Target, toxin-activating lysine-acyltransferase from Thaumasiovibrio subtropicus: DERVTCEEARLCELAKLIKVCTLEKKRAIISVRSVVKWLEPAVNHCQYLLLKGPYDRYDTGYVTWAWVDETTLKSYESDDRFYPHDSCWNEGNNLIILDVCIPFDLKFHLKKLFKLKKKIFENDINSVSYILRDSKGKVTWCKKWTKN

Starting minibinder: MSESERREDARRIRELLAVLRAELARLEEPAPDPEARRDRDYRALTSHYGYNSPALQAIRRVLRRHGVTIASFLATGWEPVERLAERLER

Modelled complex:
């Protein structure tokens, strides 16, 4: 059954992302429900990239992103517990970088990340946003680019 | 916008609503709160169309032309979109 096979493939990709997520000790206190809600929409929308280190047999990093409308972008910027609903992931030309989990070998991955950046910027993009928050939700770092 | 273009937009919106109604009737899944309802409704939609099919993208373009996204209409309910279709048919 092709439908069952496609679902199994998505579950396998989700499992790979979850396994990479566990490589960062700080993420160990996050509930399984939250991790799944955070990662599964990226798999469903094919808006993720898995990364493998130079000597690894398995993935050790990932990046996820969403294409959102203005309402969701404003929520991302203002809500310290931002959780985009699954339906919000492909609704506009505002790119948000939802998660970056690359605990190892960042410099090795730069070439693949550069190729991803080039491919993303081939789209008609209004803005790119990436916000990091601490455990209390306070913004610790952010970067935003907006088209002139 | 011409009458024929408005009627075509209305037809696509009616098709979307019909698909959602049919899928939800088939699933018979309870939705105890608004978030569960949004989850269920989006699953119904994507079960039929997939996540990024050409048909779904065409519907997104029609809705956006009238200031609506799938995310917004699932969050607020269907009545405003039903009224939109009615206006376009006149």
């Amino acid at each position: 059954d092709e439908r069952v096979t496609c679902e199994e493939a998505r579950l396998c990709e989700l499992a790979k992302l979850i396994k990479v997520c566990t490589l960062e000790k700080k993420r160990a206190i996050i509930s399984v429900r939250s991790v799944v809600k955070w990662l599964e929409p990226a798999v469903n929308h094919c808006q993720y990239l898995l990364l493998k280190g130079p000597y690894d047999r398995y993935d050790t990093g990932y990046v996820t992103w969403a294409w959102v409308d203005e309402t969701t972008l404003k929520s991302y910027e203002s809500d310290d517990r931002f959780y985009p609903h699954d339906s919000c992931w492909n609704e506009g030309n505002n790119l948000i970088i939802l998660d970056v989990c690359i605990p190892f070998d960042l410099k090795f991955h730069l070439k693949k990340l550069f190729k991803l950046k080039k491919k993303i910027f081939e789209n008609d993009i209004n803005s790119v946003s990436y916000i990091l928050r601490d455990s209390k939700g306070k913004v610790t770092w952010c970067k935003k680019w907006t088209k002139n | 916008m011409s009458e024929s273009e408005r009627r075509e937009d209305a037809r696509r919106i009616r098709e979307l609503l019909a698909v959602l109604r049919a899928e939800l009737a088939r699933l018979e899944e309870p939705a105890p709160d608004p978030e569960a309802r949004r989850d269920r409704d989006y699953r119904a939609l994507t079960s039929h169309y997939g996540y990024n099919s050409p048909a779904l993208q065409a519907i997104r373009r029609v809705l956006r032309r009238h200031g609506v996204t799938i995310a917004s209409f699932l969050a607020t309910g269907w009545e405003p979109v039903e009224r939109l279709a009615e206006r376009l048919e006149r």

All structures and binding outcomes described here came from computational prediction, and none was measured.

## Step 1: binder positions 5, 38 and 60

The starting binder received glutamine in place of Glu5 (helix 1), glutamine in place of Arg38 (helix 2) and lysine in place of Arg60 (helix 3). The variant came out ahead in the prediction and became the working design. Gln38 still rested against target His85 and added a hydrogen bond to target Ser87. Lys60 lost arginine's packing against target Asn90 but kept the hydrogen bond to that residue's backbone and the salt bridge to target Glu91. Position 5 made no lasting contact. The added hydrogen bond may have helped, although no mutation was tested alone.

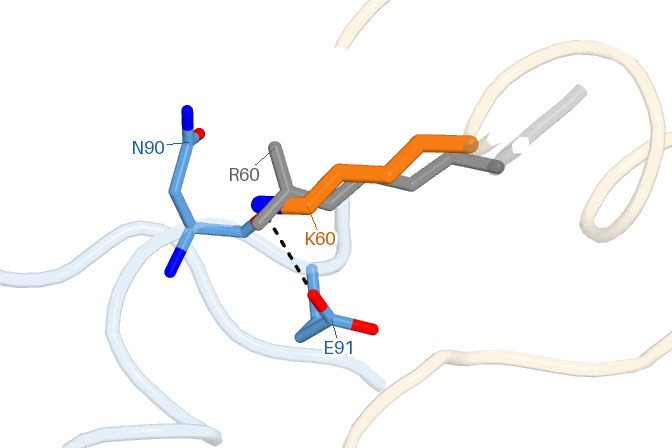
Lysine in place of binder Arg60 beside target Asn90 and Glu91, with the old side chain gray, the new one orange and target residues blue. The close-ups each come from a single predicted structure, whose polar contacts are dashed; the discussion ignores those that don't recur across predictions.

## Step 2: binder positions 51 and 69

Two loop mutations, phenylalanine in place of Tyr51 and lysine in place of Thr69, had a negative predicted effect and were dropped. Tyr51 had hydrogen-bonded to target Asn44 and lain against it and His45, while Thr69 had hydrogen-bonded to target Asp69 and touched it and Glu91. The binder shifted pose, and neither new residue held a steady contact. Both mutations removed a hydroxyl group, which may explain the loss.

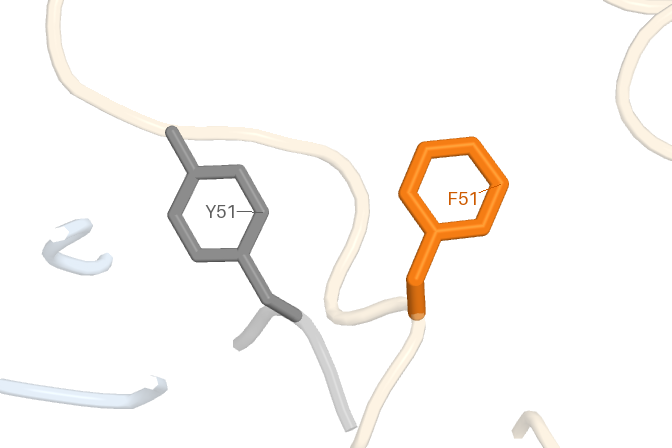
Phenylalanine in place of binder Tyr51, with the earlier binder overlaid on the new pose and no target residue near enough to draw.

## Step 3: binder positions 38, 51 and 71

With asparagine in place of Gln38, asparagine in place of Tyr51 and leucine in place of Ala71 (helix 4), the binder fell far behind the working design in the prediction. It could not be placed reliably on the target. The shorter asparagines may have failed to reach the former partners, target His85 and Ser87 for position 38 and Asn44 and His45 for position 51. Leucine may have crowded target Ser87 and Cys88, where alanine had fitted.

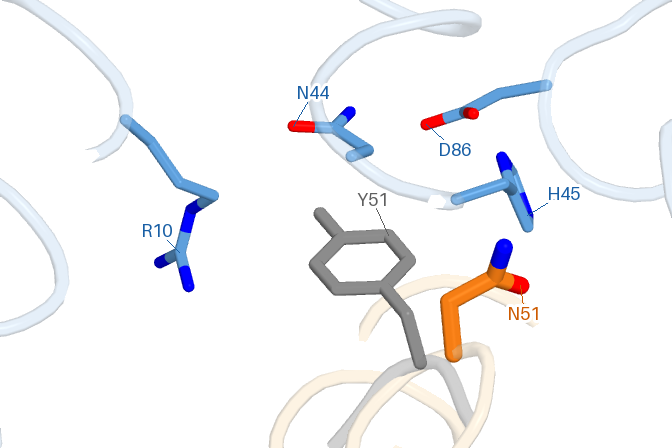
Asparagine in place of binder Tyr51, overlaid on the earlier pose near target Arg10, Asn44, His45 and Asp86.

## Step 4: binder positions 57 and 70

Methionine in place of Gln57 (helix 3) and leucine in place of Ile70 (helix 4) were favored by the calculation, and both entered the working design. Position 57 still only grazed target Asn90, and position 70 kept its backbone hydrogen bond to target Glu91. The gains lay elsewhere: binder Tyr51 formed a hydrogen bond to target Asp86, and binder Lys60 settled against Glu91. A small adjustment of the existing interface may therefore have been responsible.

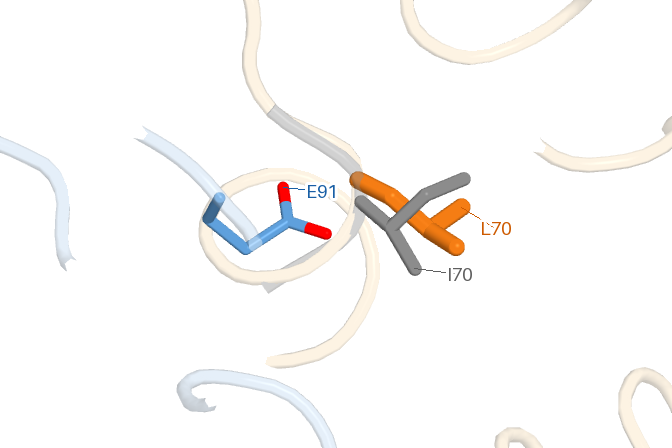
Leucine in place of binder Ile70, beside target Glu91.

## Step 5: binder positions 39, 42 and 52

This step put leucine in place of Asp39 and alanine in place of Tyr42, both in helix 2, and tyrosine in place of loop residue Asn52. The variant underperformed badly in silico, yielding no dependable complex. Asp39 had hydrogen-bonded to target His85, Tyr42 to target His45 and Asn52 to target Asn90, and the Tyr42 ring had also covered target Asp86 and Ser87. Leucine and alanine cannot form side-chain hydrogen bonds, and tyrosine is much larger than asparagine, so any of the three could have contributed.

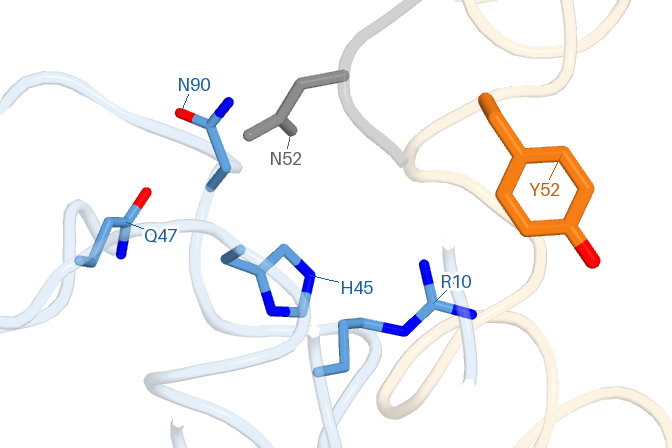
Tyrosine in place of binder Asn52, overlaid on the earlier pose near target Arg10, His45, Gln47 and Asn90.

## Step 6: binder positions 38, 60 and 71

Glutamate in place of Gln38, glutamate in place of Lys60 and isoleucine in place of Ala71 were together expected to hurt greatly. The binder adopted another pose, in which Glu38 formed salt bridges with target Arg33 and Lys37, Ile71 leaned on target Tyr130 and Trp141, and Glu60 had no steady partner. In the original pose, Glu60 would have faced the like charge of target Glu91, a plausible reason for the move.

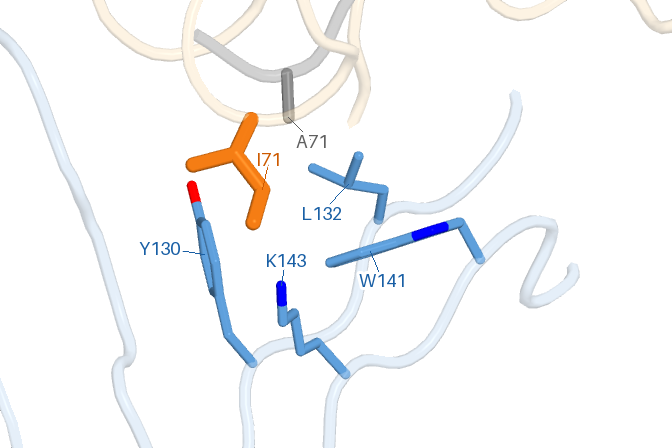
Isoleucine in place of binder Ala71 near target Tyr130, Leu132, Trp141 and Lys143, with the earlier binder overlaid on the new pose.

## Step 7: binder positions 38, 60 and 70

The calculation strongly disfavored arginine in place of Gln38, arginine in place of Lys60 and phenylalanine in place of Leu70. All three positions kept their main partners, though Arg38 lacked the hydrogen bond to target Ser87 and Arg60 no longer packed against target Glu91. Elsewhere, binder Tyr51 and Thr69 lost their hydrogen bonds to target Asp86 and Asp69, respectively, and binder Ala71 lost touch with Ser87. New contacts from binder Asn52 to target Gln47 and Asn90, and from binder Met57 to Asn90, apparently did not compensate. The larger side chains may have nudged the interface out of alignment.

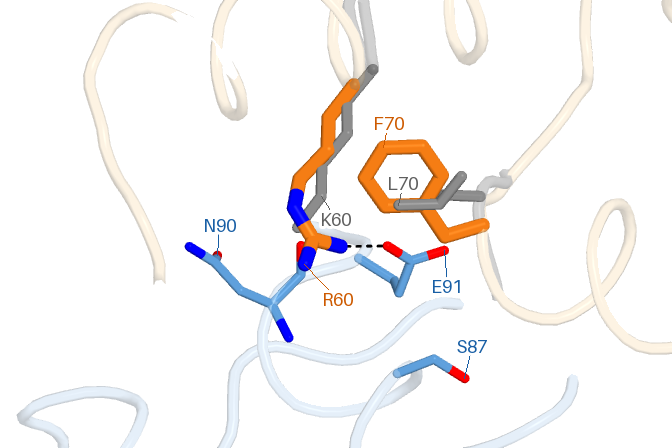
Arginine in place of binder Lys60 and phenylalanine in place of binder Leu70, near target Ser87, Asn90 and Glu91.

## Step 8: binder positions 60 and 71

For aspartate in place of Lys60 and glycine in place of Ala71, the predicted effect was strongly negative. The pose changed, leaving Asp60 against target Trp141 and Gly71 brushing target Val128, Tyr130 and Trp145. Aspartate could not replace lysine's salt bridge to target Glu91. Glycine lacked the methyl group that had nestled among target Ser87, Cys88 and Glu91, and it may also have loosened helix 4.

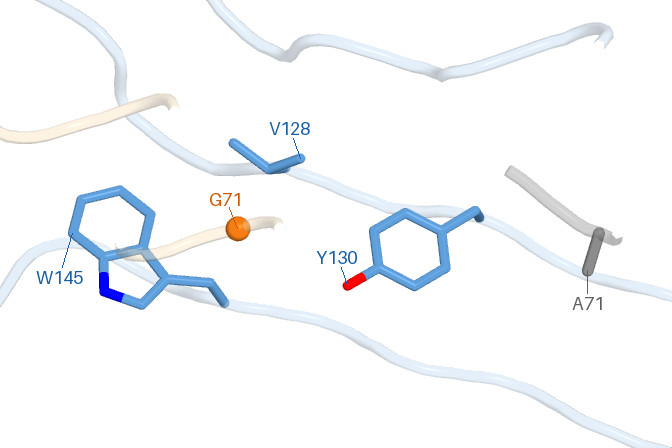
Glycine in place of binder Ala71 near target Val128, Tyr130 and Trp145, with the earlier binder overlaid on the new pose.

## Step 9: binder positions 35 and 38

Helix 2 received aspartate in place of Glu35 and tyrosine in place of Gln38. The variant came out far behind in the prediction, and its placement was uncertain. Glu35 had formed a salt bridge with target Lys37, which the shorter aspartate may not have reached. A rigid tyrosine ring may also have fitted poorly where glutamine had met target His85 and Ser87.

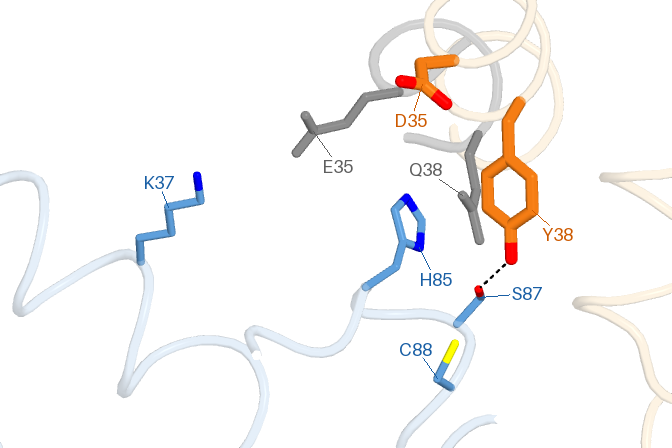
Tyrosine in place of binder Gln38 and aspartate in place of binder Glu35, near target Lys37, His85, Ser87 and Cys88.

## Step 10: binder positions 71 and 74

A binder with lysine in place of Ala71 and histidine in place of Leu74, both in helix 4, underperformed the working design by a wide margin in silico. It docked differently, and neither new residue stayed in contact with the target. Leu74 had only skimmed target Ser87, whereas Ala71 had sat against target Ser87, Cys88 and Glu91 and hydrogen-bonded to Glu91 through its backbone. So close an approach probably left little room for lysine.

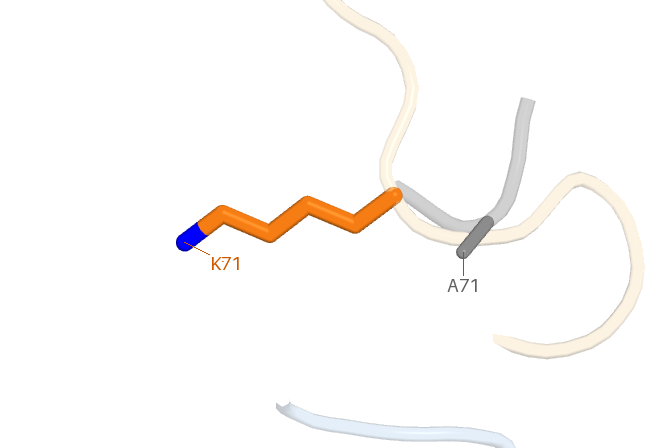
Lysine in place of binder Ala71, with the earlier binder overlaid on the new pose and no target residue within drawing range.

## Step 11: binder positions 21 and 38

Aspartate in place of Arg21 (helix 1) and arginine in place of Gln38 were expected to help, and the pair was carried into the working design. Position 21 had no steady target contact before or after. Arg38 stayed against target His85 but gave up the hydrogen bond to target Ser87, and binder Ala71 also lost contact with Ser87. These contacts did not explain the gain. The result did suggest that the Ser87 hydrogen bond was dispensable and that Arg38 alone had not caused the drop in step 7.

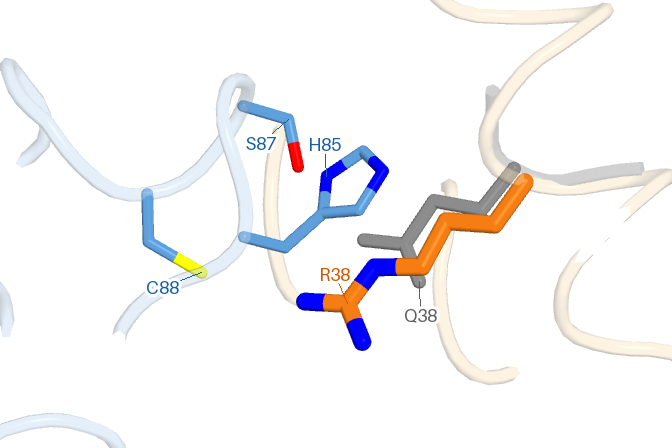
Arginine in place of binder Gln38, near target His85, Ser87 and Cys88.

## Step 12: binder positions 38, 42 and 71

Glutamine in place of Arg38, arginine in place of Tyr42 and serine in place of Ala71 were heavily disfavored by the calculation. In an altered pose, Gln38 and Ser71 had no steady partners. Arg42 left the tyrosine's site at target His45, Asp86 and Ser87, hydrogen-bonded to the backbone of target Asp80, and lay against target Tyr83 and the like-charged Arg81. Glutamine had been tolerated at position 38 earlier, making the other two mutations likelier causes.

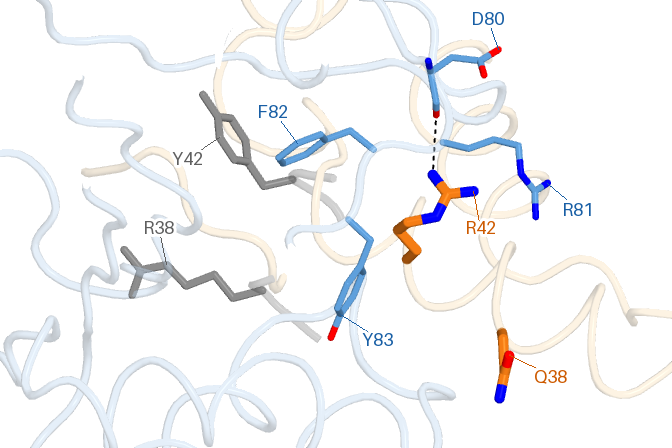
Arginine in place of binder Tyr42 and glutamine in place of binder Arg38, with target Asp80, Arg81, Phe82 and Tyr83 drawn and the earlier binder overlaid on the new pose.

## Step 13: binder positions 39 and 71

Placing arginine in place of Asp39 and arginine in place of Ala71 had a large negative predicted effect. No trustworthy binding arrangement emerged. The first mutation reversed the charge of the residue that had hydrogen-bonded to target His85. The second introduced a long side chain where a methyl group had met target Cys88 and Glu91, and probably crowded that site.

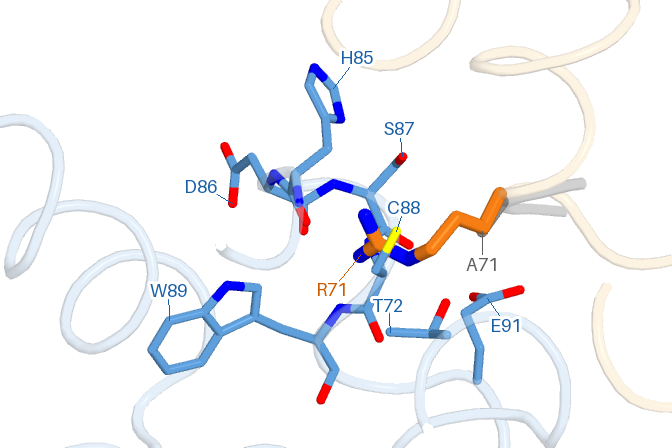
Arginine in place of binder Ala71, overlaid on the earlier pose near target Thr72, His85 through Trp89, and Glu91.

## Step 14: binder positions 38 and 60

With methionine in place of Arg38 and arginine in place of Lys60, the variant trailed far behind in the prediction and had no well-defined position on the target. Methionine removed the polar tip of the residue beside target His85. Arginine at position 60 had reached target Asn90 and Glu91 in earlier models, so the methionine may have mattered more, although the two were not separated.

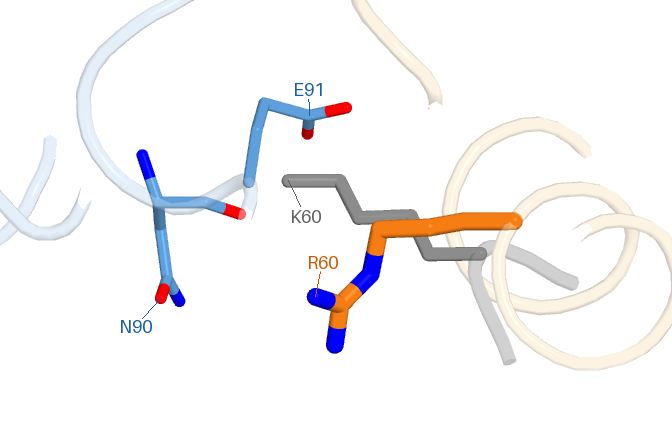
Arginine in place of binder Lys60, overlaid on the earlier pose beside target Asn90 and Glu91.

## Step 15: binder positions 35 and 51

Aspartate in place of Glu35 and phenylalanine in place of Tyr51 were expected to hurt severely. The modelled complex was unreliable. Glu35 no longer had a steady target contact in the working design, whereas Tyr51 hydrogen-bonded to target Asn44 and Asp86 and rested on Asn44 and His45. Loss of the tyrosine hydroxyl was thus the more evident explanation, consistent with step 2, though Asp35 had also appeared in a disfavored variant.

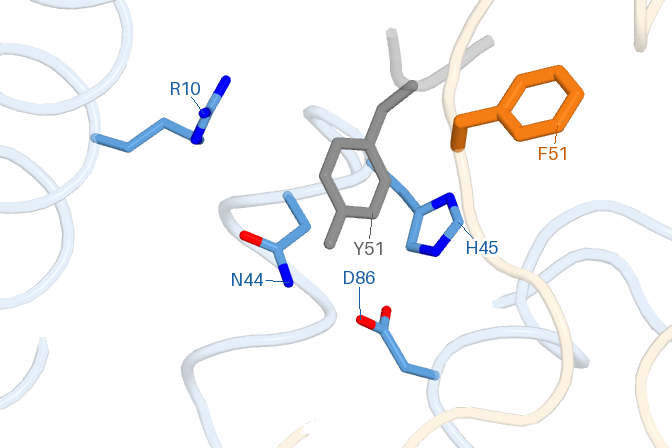
Phenylalanine in place of binder Tyr51, overlaid on the earlier pose near target Arg10, Asn44, His45 and Asp86.

## Step 16: binder positions 39 and 42

The combination of glutamate in place of Asp39 and glutamate in place of Tyr42 underperformed sharply in silico, with no credible docking. Glu39 kept the charge but lengthened the side chain, which may have misaligned the hydrogen bond to target His85. Glu42 lacked the ring that had covered target Asp86 and Ser87, and would have brought a negative charge close to Asp86.

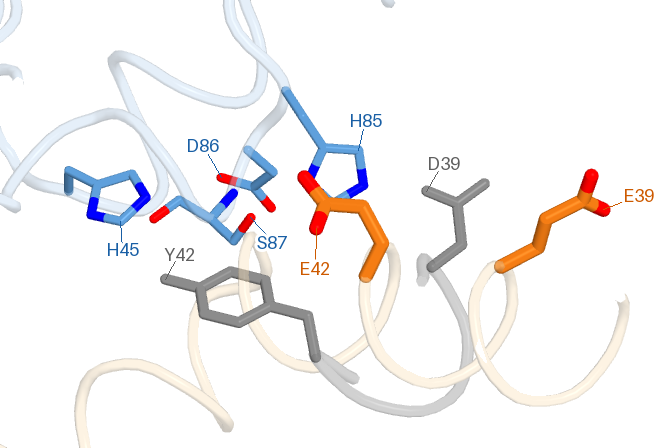
Glutamate in place of binder Tyr42 and of binder Asp39, overlaid on the earlier pose near target His45, His85, Asp86 and Ser87.

## Step 17: binder positions 60 and 71

Arginine in place of Lys60 and histidine in place of Ala71 were strongly disfavored by the calculation, which could not place the binder with confidence. Arginine preserved the positive charge that had paired with target Glu91. The histidine ring was the likelier obstacle, since it would have needed far more room than alanine against target Cys88 and Glu91.

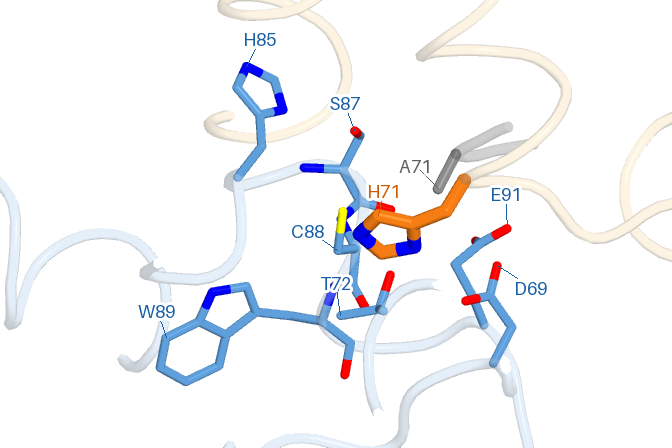
Histidine in place of binder Ala71, overlaid on the earlier pose near target Asp69, Thr72, His85, Ser87, Cys88, Trp89 and Glu91.

## Final design

The best design was the one from step 11: MSESQRREDARRIRELLAVLDAELARLEEPAPDPEARRDRDYRALTSHYGYNSPALMAIKRVLRRHGVTLASFLATGWEPVERLAERLER

It came out far ahead of the starting binder in the prediction, and its interface was modelled with confidence. It differed from the start by Gln5, Asp21, Met57, Lys60 and Leu70, with position 38 restored to arginine.

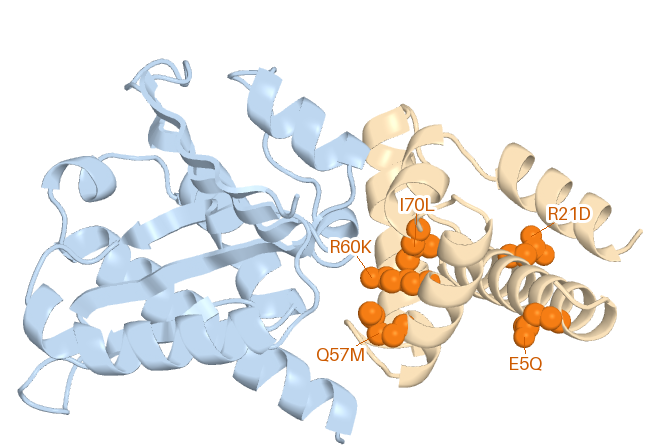
The whole final complex, with the target pale blue, the binder pale orange and side chains that differ from the start shown as orange spheres.

## What the predictions favored

The predictions favored a largely polar interface on target Asn44, His45, Asp69, His85 through Cys88, Asn90 and Glu91. Because mutations always came in groups, the preferences at individual positions remained inferences.

Two binder tyrosines appeared central, each supplying both a ring and a hydrogen bond. Tyr42 bonded to target His45 and covered Asp86 and Ser87, while Tyr51 bonded to target Asn44 and Asp86 and rested on Asn44 and His45. Beside target His85, the calculation favored the short, acidic Asp39 and a long, polar arginine or glutamine at binder position 38. In the loops, the small polar residues Asn52 and Thr69 bonded to target Asn90 and Asp69, respectively, and Asn52 also reached the backbone of target His45.

Target Glu91 was best served by a positive charge at binder position 60, preferably lysine, and by backbone hydrogen bonds from binder Leu70 and Ala71. Alanine seemed to be the size that position 71 needed, since every variant with a larger or smaller residue there fell far behind.

The predictions argued against replacing either tyrosine, even with phenylalanine at position 51, and against altering Asp39 or Ala71. They also disfavored an acidic residue at position 60, phenylalanine at 70, aspartate at 35, and short, acidic, aromatic or nonpolar replacements at 38. The predicted gains all came from variants that left the main contacts in place.